# Mutating an antibody Fv against YfcL

The target was the YfcL protein from Gammaproteobacteria.

Target sequence: MTTFAERADQLSDQLRELEHQAEDGDQLFFCAYLLGLLGLHSAVEGEGADAFDAHFLGALNETMADENMTESDQAAILALWQQVV

Starting Fv, numbered sequentially along each chain: VH: EVQLVESGGGLVQPGGSLRLSCAASGFTFSKHSMNWVRQAPGKGLEWVGEILSELLGGTTHYAESVKGRFTISRDDSKNSLYLQMNSLKTEDTAVYYCARDQYTLEDDDNPGPGLDPWGQGTTVTVSS VL: DIVMTQTPLSLSVTPGQPASISCKSSQSFNPYFQRRSRNWVLQKPGQSPQRLIYELSNRASGVPDRFSGSGSGTDFTLKISRVEAEDVGVYYCMQAGTPKTFGQGTKLEIK

All structures and changes in binding described here were computational predictions, and none was checked by experiment.

## Trial 1: heavy-chain L52F and light-chain Y32A

Heavy-chain Leu52 in CDR-H2 lay against target Glu71, while light-chain Tyr32 in CDR-L1 hydrogen-bonded to target Asp26 and touched target Phe29. With both mutated, predicted binding was weaker. The pose shifted, bringing the new phenylalanine onto target Ser72 and Ala75, and the alanine kept only the contact with target Phe29. Added bulk at one site or a missing ring at the other could have been responsible.

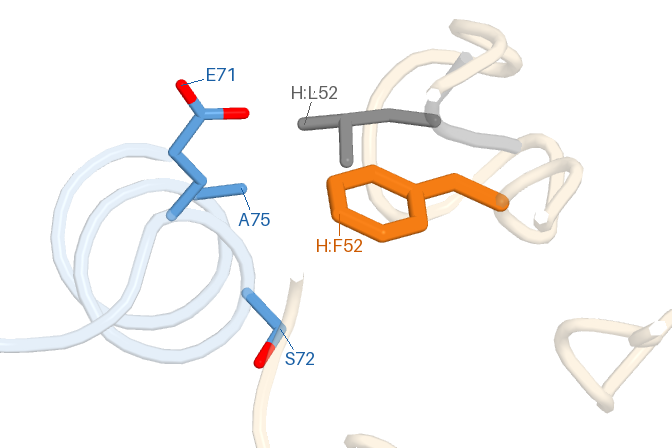
Heavy-chain L52F near target Glu71, Ser72 and Ala75, with the old side chain gray, the new one orange and target residues blue. Here and below, any dashes link polar atoms that lie close in one sampled model; the description keeps to bonds found in a majority of the models.

## Trial 2: heavy-chain G112Y and light-chain Y32P/S37Q

In the starting design, heavy-chain Gly112 in CDR-H3 had no steady contact, light-chain Tyr32 met target Asp26 and Phe29, and light-chain Ser37 grazed target Asn68 and Thr70. The mutations brought a large predicted loss. No reliable pose emerged, although proline may have distorted CDR-L1 as well as removing a ring.

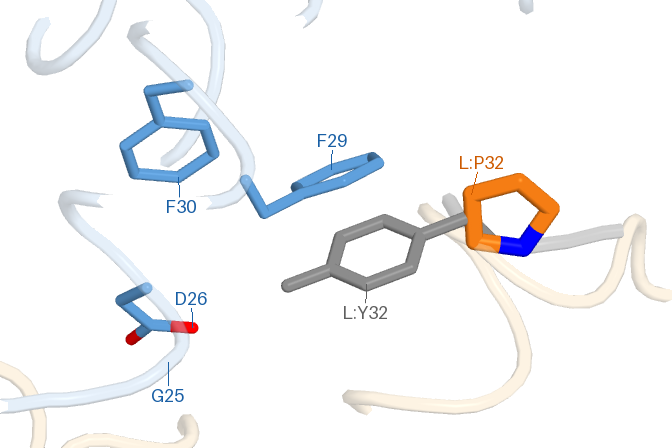
Light-chain Y32P near target Asp26, Phe29 and Phe30.

## Trial 3: light-chain Y32I/S37Q

The same two light-chain contacts were altered again, now with isoleucine replacing the tyrosine. The variant ranked worse than the start and could not be placed with confidence. Hydrophobicity alone may not have substituted for the ring, but the glutamine could also have contributed.

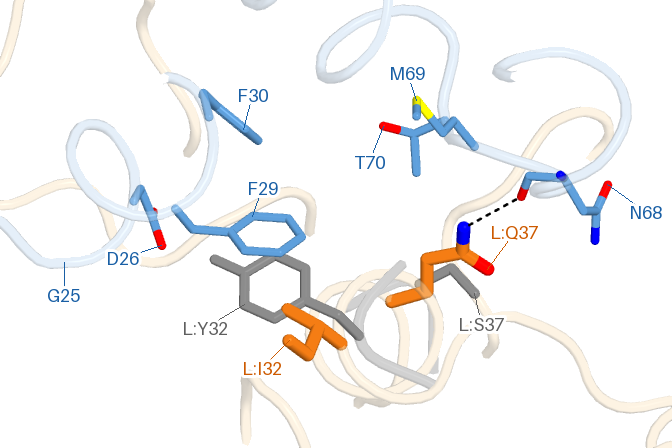
Light-chain Y32I/S37Q near target Asp26, Phe29, Asn68 and Thr70.

## Trial 4: heavy-chain Y103S and light-chain Q34Y/R38Q

Heavy-chain Tyr103 in CDR-H3 rested on target Ser72. In CDR-L1, light-chain Gln34 brushed target Glu67 and Asn68, and light-chain Arg38 brushed the latter. The modelled interaction got weaker. None of the replacements held a steady contact, and light-chain Phe33 and Thr98 lost interactions with target Ile77 and Glu71, respectively. New heavy-chain hydrogen bonds elsewhere apparently did not compensate.

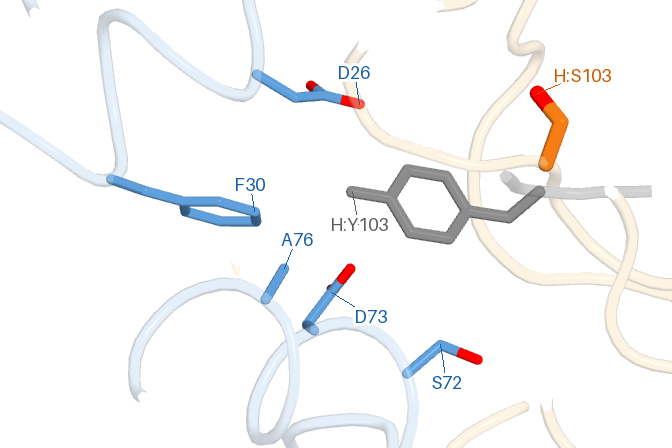
Heavy-chain Y103S near target Ser72, Asp73 and Ala76.

## Trial 5: light-chain Y32F/R36E

Light-chain Arg36 in CDR-L1 formed salt bridges with target Asp26 and Asp73, the first of which also hydrogen-bonded to light-chain Tyr32. Predicted binding was far weaker after mutation, and the pose was uncertain. Placing a negative charge beside two carboxylates was the likeliest cause, though it was not tested alone.

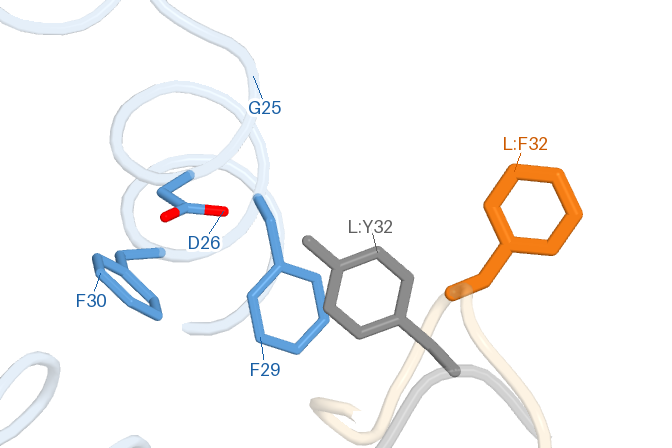
Light-chain Y32F near target Asp26, Phe29 and Phe30.

## Trial 6: heavy-chain Y103T and light-chain R38H/G97N

Heavy-chain Tyr103 touched target Ser72, light-chain Arg38 grazed target Asn68, and light-chain Gly97 in CDR-L3 skirted target Asn68, Met69 and Thr70. The result was a predicted loss. The new asparagine hydrogen-bonded to target Asn68 and the backbone of target Thr70, but the other replacements made no steady contact, and light-chain Phe33 again left target Ile77. The added bonds seemingly did not repay the lost packing.

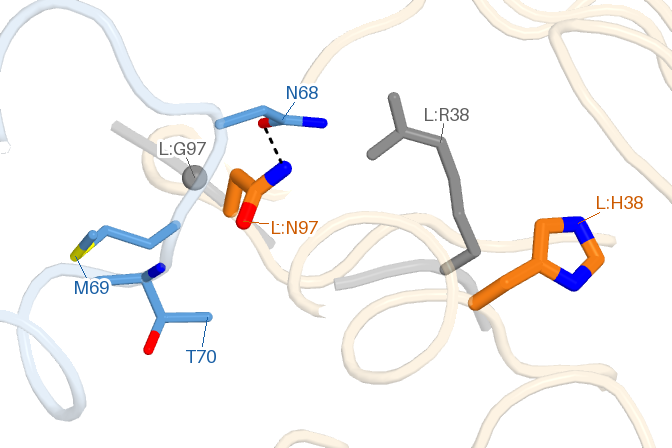
Light-chain R38H/G97N near target Asn68, Met69 and Thr70.

## Trial 7: light-chain F29L/Y32L

Two CDR-L1 rings became leucines: light-chain Phe29, which lay on target Glu67 and Asn68, and light-chain Tyr32, which met target Asp26 and Phe29. This pair ranked worse, leaving the start as the best design so far. Without a dependable pose, the loss of flat packing surface was only a tentative explanation.

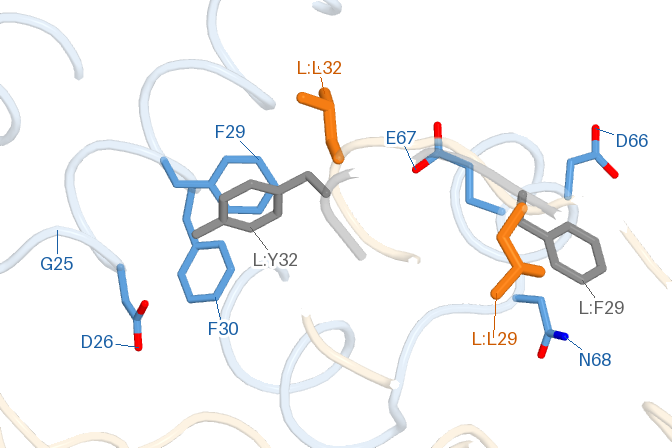
Light-chain F29L/Y32L near target Asp26, Phe29, Glu67 and Asn68.

## Trial 8: heavy-chain F29V/Q102I

Neither heavy-chain Phe29 in CDR-H1 nor heavy-chain Gln102 in CDR-H3 had a steady target contact. Replacing them produced a large predicted gain, and both mutations were carried forward in the best design so far.

The valine still made no steady contact, and the isoleucine only grazed target Ser72. Elsewhere, heavy-chain Tyr103 reached target Ala75 and light-chain Tyr32 reached target Phe30, while some heavy-chain packing against target Glu71 and Ser72 disappeared. Direct contacts did not explain the gain, which may have come from the loops settling differently.

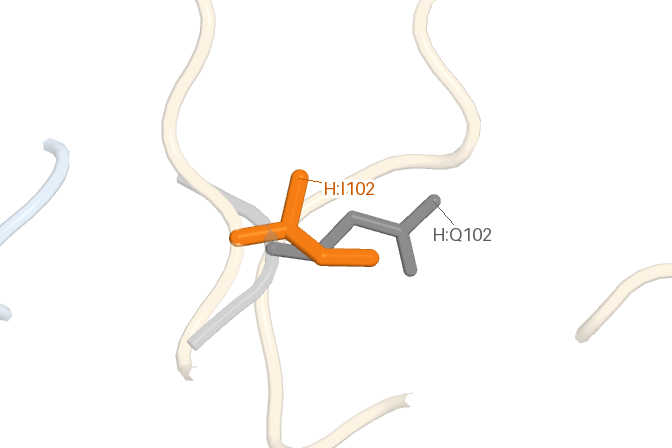
Heavy-chain Q102I, with the old binder laid onto the new pose and no target residue close enough to draw.

## Trial 9: heavy-chain P113R and light-chain N30D/F33Y

In the updated design, heavy-chain Pro113 brushed target Ser72, and light-chain Asn30 brushed target Phe29 and Glu67. Light-chain Phe33 nestled among target Phe29, Tyr33, Glu67, Met69, Asp73 and Ile77. The modelled interaction got much weaker, with no trustworthy pose. A hydroxyl may have suited this largely hydrophobic pocket poorly, and the new aspartate may have repelled target Glu67.

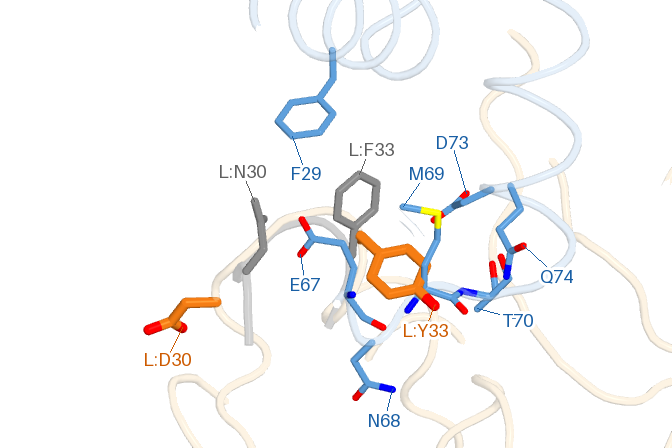
Light-chain N30D/F33Y laid onto the earlier design's pose, near target Phe29, Glu67, Met69 and Asp73.

## Trial 10: heavy-chain S33R/L56V/Y103S

Heavy-chain Ser33 in CDR-H1 grazed target Glu71, heavy-chain Leu56 in CDR-H2 covered target Glu71, Gln74 and Ala75, and heavy-chain Tyr103 met target Ser72 and Ala75. Against the best design so far, the variant ranked far worse. Its placement was unresolved, but arginine may have crowded the interface while the shorter side chains gave up packing on the helix.

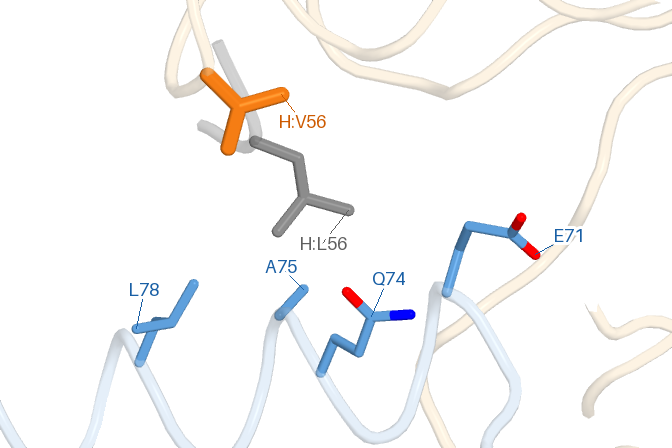
Heavy-chain L56V laid onto the earlier design's pose, near target Glu71, Gln74 and Ala75.

## Trial 11: heavy-chain Y103V and light-chain F33I/R38N

Heavy-chain Tyr103 lay on target Ser72 and Ala75, light-chain Phe33 filled its pocket, and light-chain Arg38 by now hydrogen-bonded to target Asn68. A large predicted loss followed their replacement. The isoleucine no longer reached target Tyr33, Asp73 or Ile77, the valine lost target Ala75, and the hydrogen bond vanished. An underfilled pocket probably contributed.

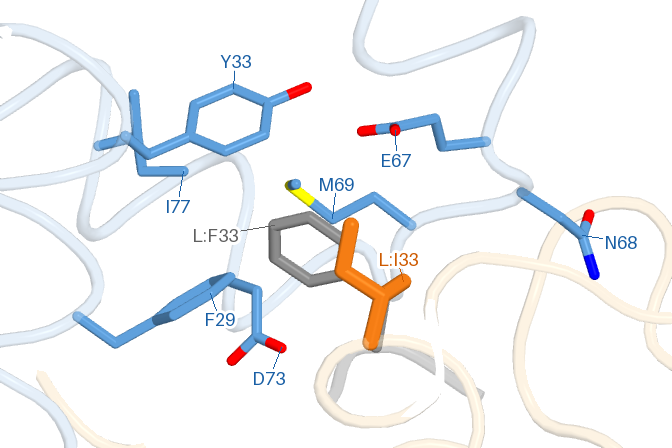
Light-chain F33I near target Phe29, Tyr33, Met69 and Ile77.

## Trial 12: heavy-chain L55T and light-chain Y32G

Heavy-chain Leu55 in CDR-H2 touched target Ala75, while light-chain Tyr32 engaged target Asp26, Phe29 and Phe30. Predicted binding became much weaker. The threonine held no steady contact, the glycine scarcely reached target Phe29, and light-chain Lys100 lost its salt bridge to target Glu71. Stripping nonpolar surface from both chains was a plausible cause.

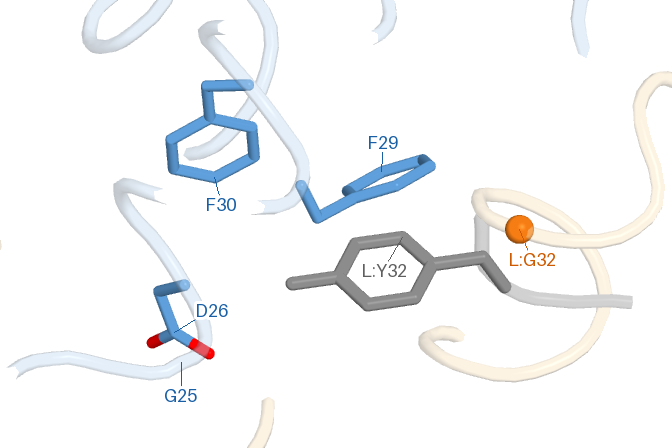
Light-chain Y32G near target Asp26, Phe29 and Phe30.

## Trial 13: heavy-chain D101E/I102T and light-chain Q34S

Heavy-chain Asp101 sat near the like charge of target Glu71, heavy-chain Ile102 grazed target Ser72, and light-chain Gln34 grazed target Asn68. This combination ranked far worse. The glutamate made only marginal contact with target Glu71, and the other replacements made no steady contact. These small differences did not explain the outcome, although a polar residue at heavy-chain position 102 might have altered CDR-H3.

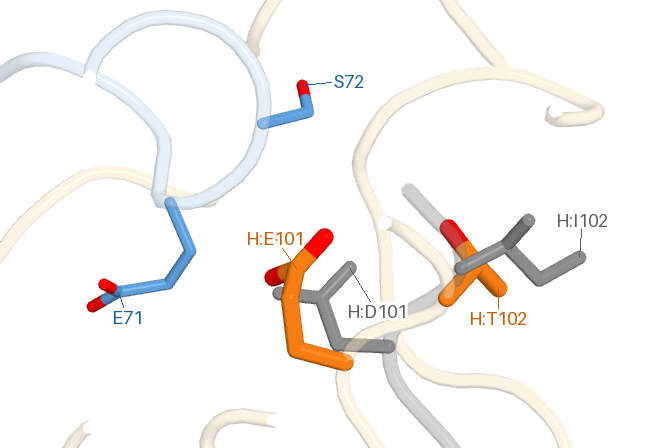
Heavy-chain D101E/I102T near target Glu71 and Ser72.

## Trial 14: heavy-chain I102V/G112P and light-chain Y32I

Heavy-chain Ile102 brushed target Ser72, heavy-chain Gly112 had no steady partner, and light-chain Tyr32 met target Asp26, Phe29 and Phe30. The predicted loss was large. Contacts at the two heavy-chain positions were unchanged, but light-chain Ile32 retained only target Phe29. That again suggested a need for the ring, though proline could also have strained CDR-H3.

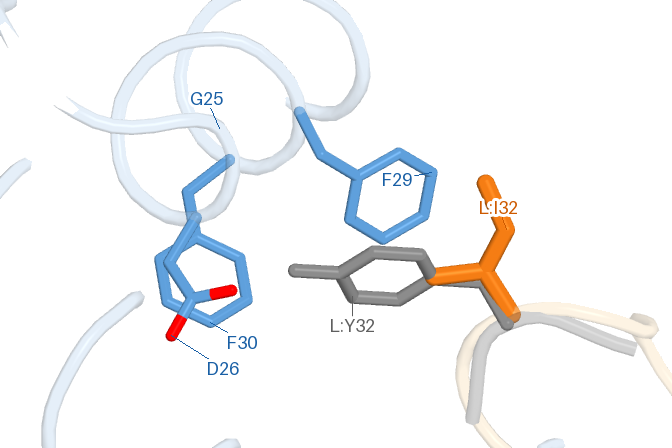
Light-chain Y32I near target Asp26, Phe29 and Phe30.

## Trial 15: heavy-chain Y103Q and light-chain F29M/Y32F

Heavy-chain Tyr103 rested on target Ser72 and Ala75, light-chain Phe29 rested on target Glu67 and Asn68, and light-chain Tyr32 hydrogen-bonded to target Asp26. With all three replaced, predicted binding was stronger, and the mutations were kept.

Light-chain Phe32 packed against target Asp26, Phe29 and Phe30, suggesting that the ring mattered more than the hydroxyl and that R36E had driven the loss in trial 5. Heavy-chain Gln103 only skimmed the target. Target Asn68 stayed in contact with light-chain Met29, lost its hydrogen bond to light-chain Arg38 and gained a backbone hydrogen bond with light-chain Thr98. No single mutation could be credited.

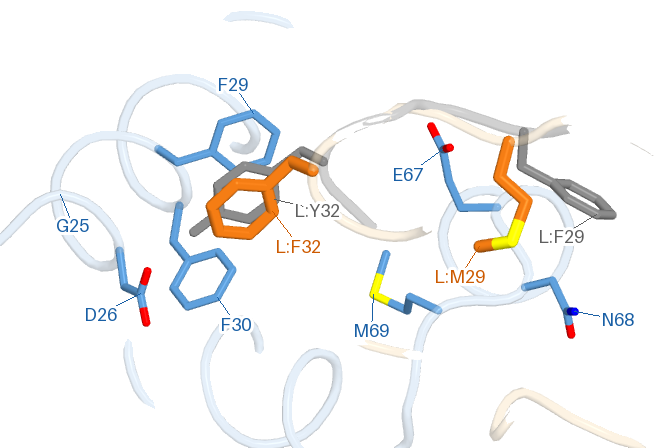
Light-chain F29M/Y32F near target Asp26, Phe29, Phe30 and Asn68.

## The resulting design and what the predictions favored

The best design overall combined heavy-chain F29V/Q102I/Y103Q with light-chain F29M/Y32F. It ranked far better than the start, and its interface was predicted with confidence.

Final sequences: VH: EVQLVESGGGLVQPGGSLRLSCAASGFTVSKHSMNWVRQAPGKGLEWVGEILSELLGGTTHYAESVKGRFTISRDDSKNSLYLQMNSLKTEDTAVYYCARDIQTLEDDDNPGPGLDPWGQGTTVTVSS VL: DIVMTQTPLSLSVTPGQPASISCKSSQSMNPFFQRRSRNWVLQKPGQSPQRLIYELSNRASGVPDRFSGSGSGTDFTLKISRVEAEDVGVYYCMQAGTPKTFGQGTKLEIK

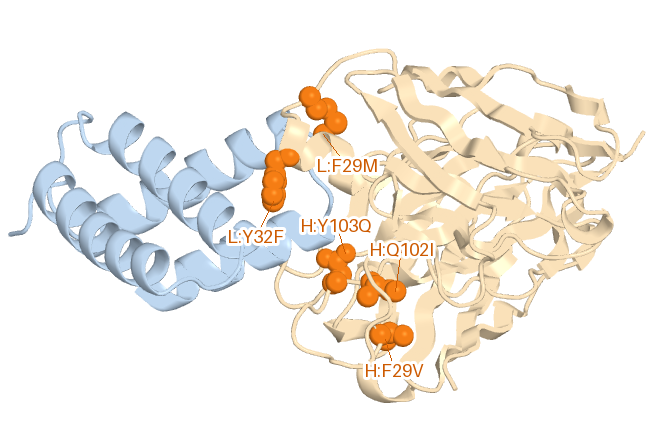
The whole final complex, with the target pale blue, the binder pale orange and side chains that differ from the start as orange spheres.

The predictions favored aromatic rings in CDR-L1: phenylalanine or tyrosine at light-chain position 32 against target Phe29 and Phe30, and phenylalanine at light-chain position 33 reaching target Tyr33, Met69 and Ile77. Positive side chains complemented the acidic surface, with light-chain Arg36 pairing with target Asp26 and Asp73, and light-chain Lys100 with target Glu71. Light-chain Gln95 and Thr98 supplied hydrogen bonds to target Asn68.

Heavy-chain Leu52, Leu55, Leu56 and Leu105 provided nonpolar packing along the target helix from Glu71 to Ala76. Heavy-chain Val29 and Ile102 were favored as a pair despite little direct contact, and heavy-chain position 103 did not require a ring.

Because every trial combined mutations, the changes to avoid remained inferences. The predictions disfavored variants that removed the ring at light-chain position 32, shrank light-chain Phe33 or gave it a hydroxyl, shortened the CDR-H2 leucines, or introduced acidic CDR-L1 residues beside the target's carboxylates.